# Reading a minibinder interface on allophanate hydrolase

A tryptophan sits on a strand of allophanate hydrolase from Candidatus Rhodobacter lobularis, amid a patch of methionine and phenylalanine side chains. Our 91-residue minibinder lays its own strand alongside and covers the patch with its first helix.

Target sequence: MRQDACAPDYTFHALTVGQVPRPGMLRTTQGAGGAITVELWDMPVTGFGGFMKTIPAPLGIGTITLADGTAVQGFVCEAIACEGAKDITHIADWRKYLAETT

Starting binder: SSDTMTFEVPGDEELRLKMEAFMKLARILDNQQTIARGEAGGEEEKRMKKQIVEDKAELVRLKKALKKESPAGYARFEKAEAEVIAEAAKQ

In silico complex, binder last:
Amino acid sequence: MRQDACAPDYTFHALTVGQVPRPGMLRTTQGAGGAITVELWDMPVTGFGGFMKTIPAPLGIGTITLADGTAVQGFVCEAIACEGAKDITHIADWRKYLAETT
Amino acid sequence: SSDTMTFEVPGDEELRLKMEAFMKLARILDNQQTIARGEAGGEEEKRMKKQIVEDKAELVRLKKALKKESPAGYARFEKAEAEVIAEAAKQ
Repeated sequence: MRQDACAPDYTFHALTVGQVPRPGMLRTTQGAGGAITVELWDMPVTGFGGFMKTIPAPLGIGTITLADGTAVQGFVCEAIACEGAKDITHIADWRKYLAETT
Repeated sequence: SSDTMTFEVPGDEELRLKMEAFMKLARILDNQQTIARGEAGGEEEKRMKKQIVEDKAELVRLKKALKKESPAGYARFEKAEAEVIAEAAKQ
């Protein structure tokens, strides 16, 4: 695992589906979002289908542009889940957000 | 290896734990298959067997942490784990 940031092209929301908050990354107008702190993993292709079966709505997989311009696959959210969710793009860091709310 | 992809997680502990658990499971199965096919010799086989033991221990710890973090996420992980193991056994 290594820490990085995405390009400043994403909104970031605290999704409140049920009782468990989840990070919602969603691509917006290029340059109009935040550079969200992300964690990168080299994931084996073997078993990826099994992993995908465990991903809960409203999360999905999309293409994430990193700060250096390269692209990876990663977690994004359904746009409708952002309606009514707290916009935390200005915090840009899920672990930091959770620390501030405890 | 050519069989990996870089994957982004935005800091969610349940998703991280599930991903780490699947990474350990995948390496266990790959090493077991390599040994079963006779594709590892001597010292390489010893190293792989040691890695399998370590990965199995770590998988147990990750599953315990996942169960504490999200009982529902743990239940879905176990179902998917069983399917991945069963599919690997057909290979």

That tryptophan is the target's Trp41. All structures and binding effects here are computed predictions, not measurements. Each step makes substitutions in the parent, the best binder so far.

## Step 1: T4A

Is T4A enhancing, neutral or detrimental for affinity?

Result: Predicted to be neutral. Thr4 on the binder's strand rests against target Met43, which alanine only grazes. That contact appears dispensable. As with any tie, the parent stays.

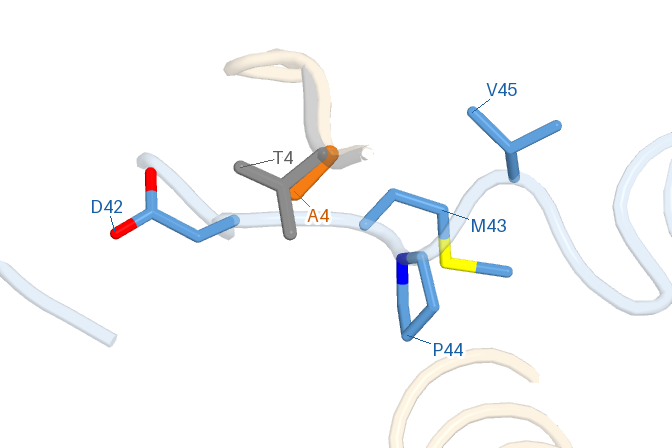
T4A beside target Met43 and Pro44, with the old side chain gray, the new one orange and target residues blue. The close-ups each come from a single predicted structure, whose polar contacts are dashed; the description keeps to bonds found in a majority of the models.

## Step 2: E8A, E13A and R76Y

True or false: would these three substitutions boost affinity?

Result: False; predicted affinity stays level. Binder Ala8 keeps its backbone pairing but loses target Leu40 and Gly74, and Ala13 gives up a salt bridge to target Arg95. On the binder's third helix, Tyr76 meets target Lys53, Thr54 and Pro56. Gains may offset losses.

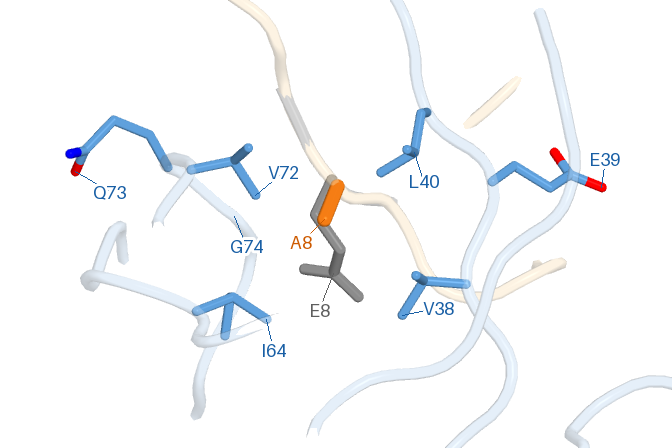
E8A near target Val38, Leu40 and Ile64.

## Step 3: M19H

Is M19H a gain-of-affinity substitution?

Result: No, modelled affinity falls sharply. Met19 on the binder's first helix nestles against target Trp41 and Phe51. Histidine reaches both, plus Met43, but its polar ring probably suits this oily patch poorly.

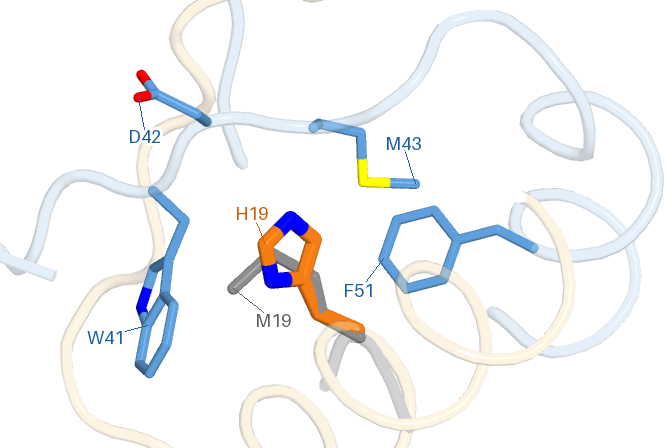
M19H among target Trp41, Met43 and Phe51.

## Step 4: E13D

Could E13D weaken the interaction?

Result: Unlikely; it is predicted to stay similar. The shorter acid, at the start of the binder's first helix, preserves the salt bridge to target Arg95. Binder Asp12 loses its bridge to target Arg22 at no apparent cost.

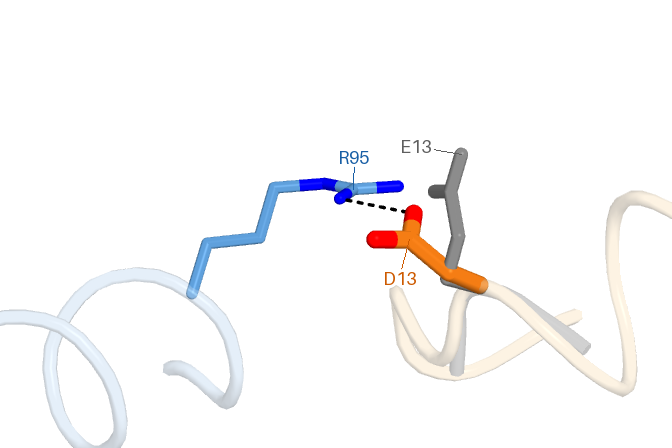
E13D beside target Arg95.

## Step 5: T4N, D12L and R16Q

How is this trio expected to compare with the parent?

Result: Binding is predicted to be impaired. In the binder's loop, Leu12 trades the salt bridge with target Arg22 for nonpolar contact. Binder Gln16 gains a hydrogen bond to target Arg95, and Asn4 still touches target Met43. No single substitution can be blamed.

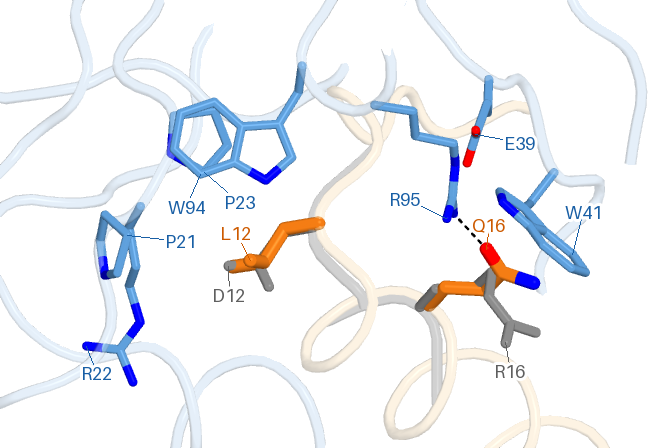
D12L and R16Q with target Arg22, Trp41 and Arg95.

## Step 6: E8K

Does E8K enhance affinity, leave it alone or reduce it?

Result: It reduces predicted affinity. Glu8 on the binder's strand hydrogen-bonds through its side chain to the backbone of target Phe75. Lysine loses that bond and pairs with target Asp4, while neighbouring binder residues shed contacts. The new salt bridge apparently cannot compensate.

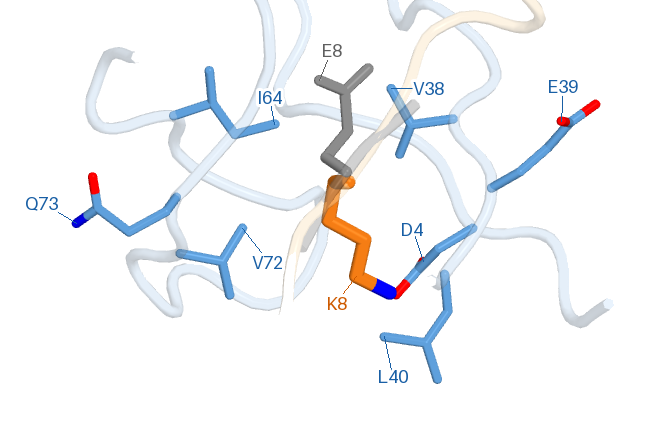
E8K with target Asp4, Val38 and Leu40.

## Step 7: V9I

True or false: would V9I strengthen binding?

Result: True, computed affinity goes up, and V9I is carried forward. This binder strand position still pairs with the backbone of target Glu39 and touches Trp41 and Phe75. The extra carbon plausibly fills the space by those rings more snugly.

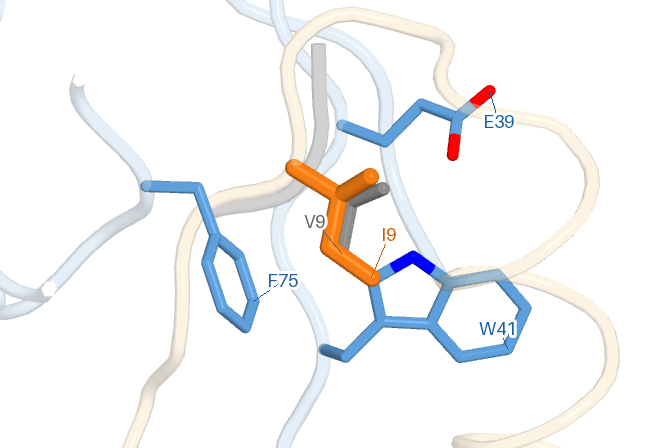
V9I with target Glu39, Trp41 and Phe75.

## Step 8: M23I

Does M23I bring a gain in affinity?

Result: Yes, predicted affinity improves, and M23I joins the parent. On the binder's first helix, the side chain shifts from target Trp41 to Met43 while keeping Pro44. A compact, less flexible hydrophobe may fit better here.

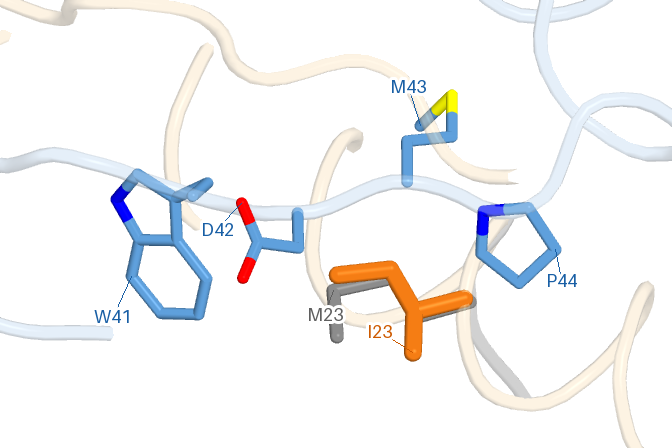
M23I near target Trp41, Met43 and Pro44.

## Step 9: I23Y

Could I23Y loosen the binder's hold?

Result: Yes, it is expected to weaken it. Tyrosine keeps target Pro44 but exchanges Met43 for Asp42. Its large, polar-tipped ring may be too bulky for isoleucine's niche.

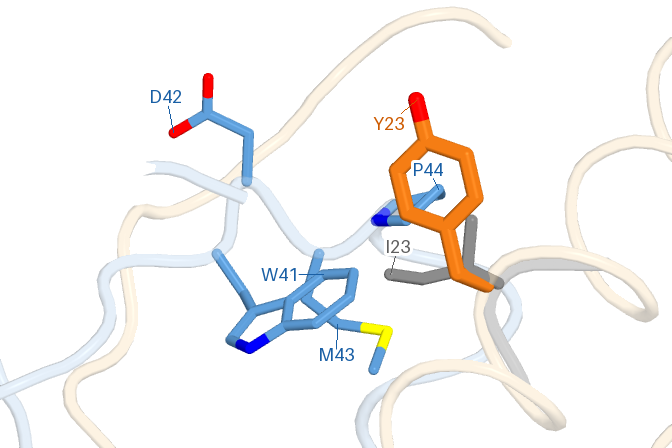
I23Y near target Asp42, Met43 and Pro44.

## Step 10: E83Q

What should we expect of E83Q relative to the parent?

Result: Comparable predicted binding. On the binder's third helix, a salt bridge to target Lys53 becomes a hydrogen bond, suggesting that the charge is optional.

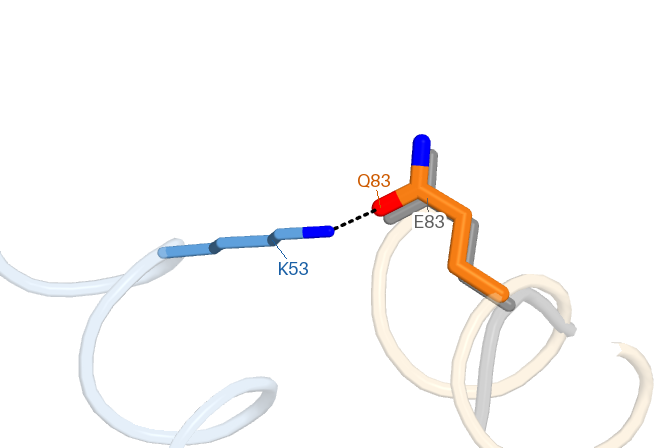
E83Q beside target Lys53.

## Step 11: E69I

Would you class E69I as enhancing, neutral or detrimental?

Result: Neutral, by prediction. Glu69 on the binder's second helix only brushes target Val20, and isoleucine makes no lasting contact, so little changes at the interface.

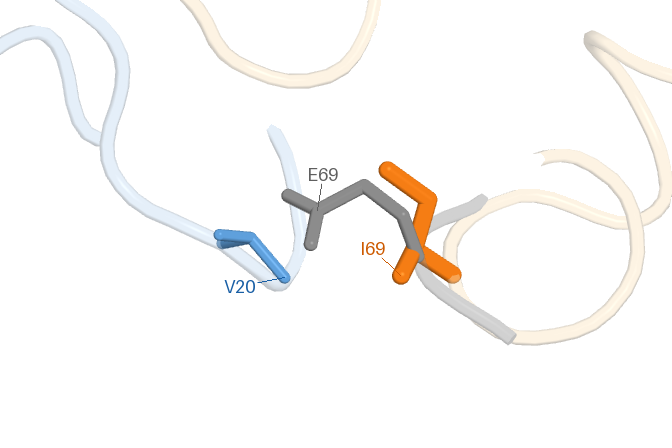
E69I near target Val20.

## Step 12: F22M

True or false: would F22M raise affinity?

Result: True, modelled affinity rises, and F22M is kept. On the binder's first helix, methionine retains target Met43, Gly50 and Phe51 and swaps Thr54 for Gly47. A flexible chain may follow the shallow surface over these helical glycines better than a rigid ring.

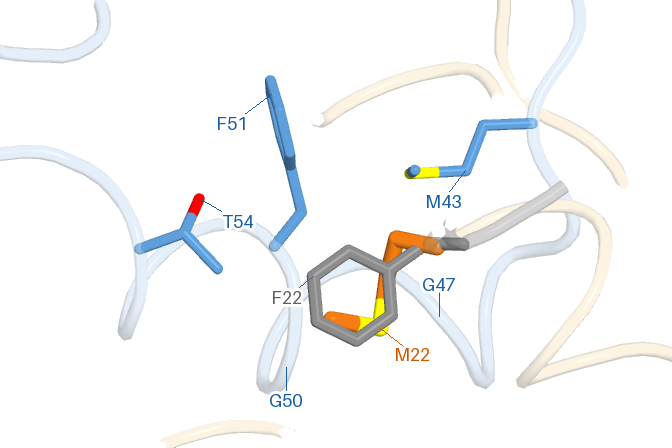
F22M against target Gly47, Gly50 and Phe51.

## Step 13: E8L, I9Y and E20F

Is this a gain-of-affinity combination?

Result: No, predicted affinity drops steeply. Binder Leu8 loses the side-chain hydrogen bond to target Phe75. Binder Tyr9 adds one to target Glu39 but puts a ring beside Trp41, as does binder Phe20. Crowding is possible, though the effects cannot be separated.

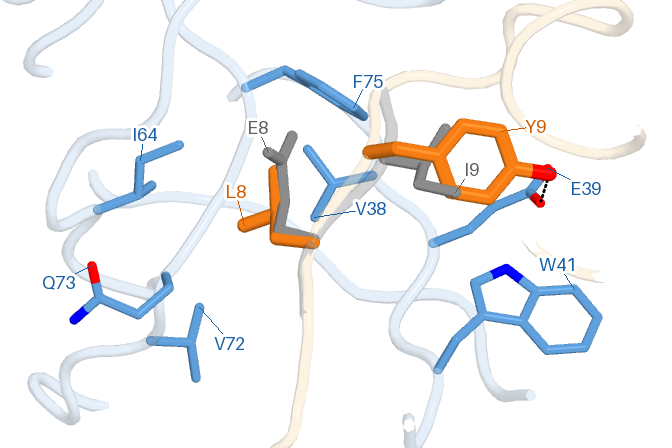
E8L and I9Y with target Glu39, Trp41 and Phe75.

## Step 14: D3I, E8D and P10K

Could these substitutions weaken the interaction?

Result: Yes, the predicted loss is large. The binder shifts position: its Asp8 abandons backbone pairing with target Gln73 and Phe75, landing by Arg95 and the like-charged Glu39 and Asp93. Binder Lys10 leaves the patch around target Phe12, and Ile3 replaces binder Met5 in pairing with target Met43. Together they seem to unseat the strand.

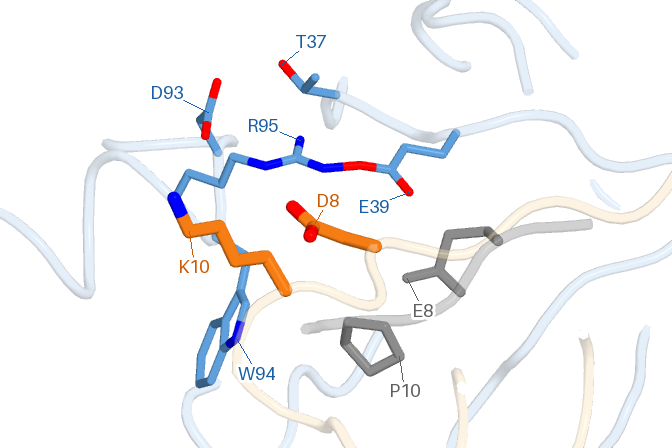
E8D and P10K near target Glu39, Trp94 and Arg95, with the old binder overlaid on the new pose.

## Step 15: F7V, P10I and M19L

How should this set fare against the parent?

Result: Predicted binding improves, and all three are carried forward. Binder Val7 keeps its backbone pairing with target Trp41 while its side chain touches just Met43 and Phe48. Binder Ile10 trades target Phe75 for Gly24 and Val38, and Leu19 retains methionine's partners. The nonpolar surfaces may fit better, but the credit belongs to the set.

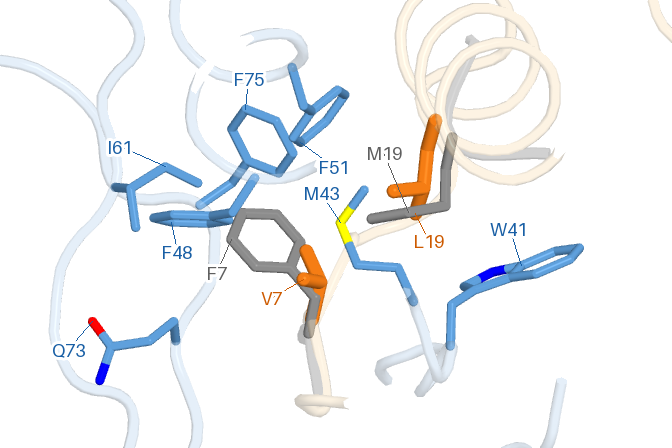
F7V and M19L among target Trp41, Met43, Phe48 and Phe51.

## Step 16: E20W

Is E20W helpful, neutral or harmful to affinity?

Result: Computed to be neutral, so the parent stays. Both side chains reach from the binder's first helix to target Trp41, and the larger ring finds no further partner.

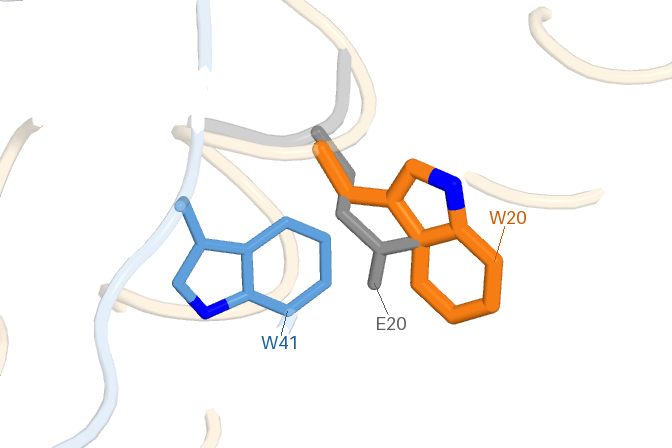
E20W beside target Trp41.

## Step 17: G11M

True or false: would G11M tighten binding?

Result: False; predicted affinity goes down. Binder Gly11, in the loop between strand and helix, scarcely meets the target. Methionine reaches target Gln3, Thr37, Glu39 and Arg95, so the contacts alone do not explain the decline.

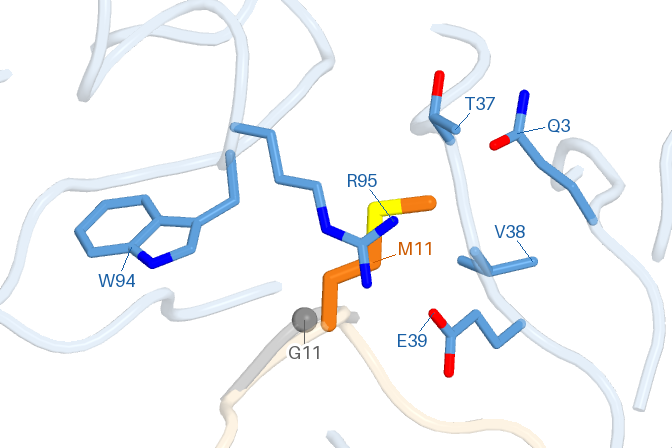
G11M near target Gln3, Thr37, Glu39 and Arg95.

## Step 18: G11V

Is G11V a gain-of-affinity substitution?

Result: No, it lowers predicted affinity. Valine touches target Glu39 and Arg95, while binder Ile9 stops leaning on Glu39. As with methionine, the loop may miss glycine's backbone freedom, or the charged surroundings may disfavor a greasy side chain.

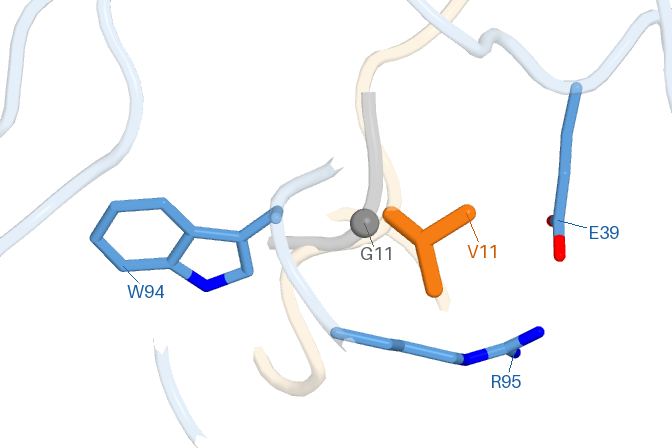
G11V near target Glu39, Trp94 and Arg95.

## What this target wants

The best design combines F7V, V9I, P10I, M19L, F22M and M23I, and its predicted binding is far better than the starting binder's.

Final binder: SSDTMTVEIIGDEELRLKLEAMIKLARILDNQQTIARGEAGGEEEKRMKKQIVEDKAELVRLKKALKKESPAGYARFEKAEAEVIAEAAKQ

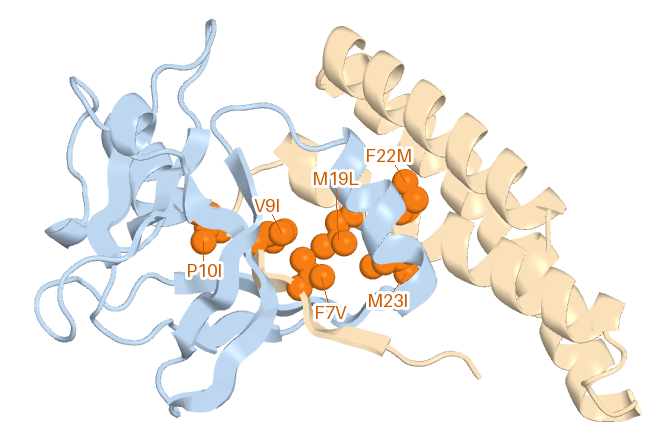
The final complex, with the target pale blue, the binder pale orange and side chains changed from the start as orange spheres.

The predictions favor a binder strand whose positions 3, 5, 7 and 9 pair with the backbone of target Val45, Met43, Trp41 and Glu39, while binder Glu8 holds target Gln73 and Phe75. Around it they favor medium-sized nonpolar side chains on the binder: Ile9, Met22 and Ile23 individually, and Val7, Ile10 and Leu19 as a group. Binder position 11 fares best as glycine, while positions 4, 13, 20, 69 and 83 tolerate the single substitutions tried.

They disfavor histidine at binder position 19, tyrosine at 23, lysine at 8, and methionine or valine at 11. Combinations that put a bulky ring at 9 or disrupt the strand pairing also fare poorly. For predicted affinity at this site, a close nonpolar fit seems to matter more than added contacts.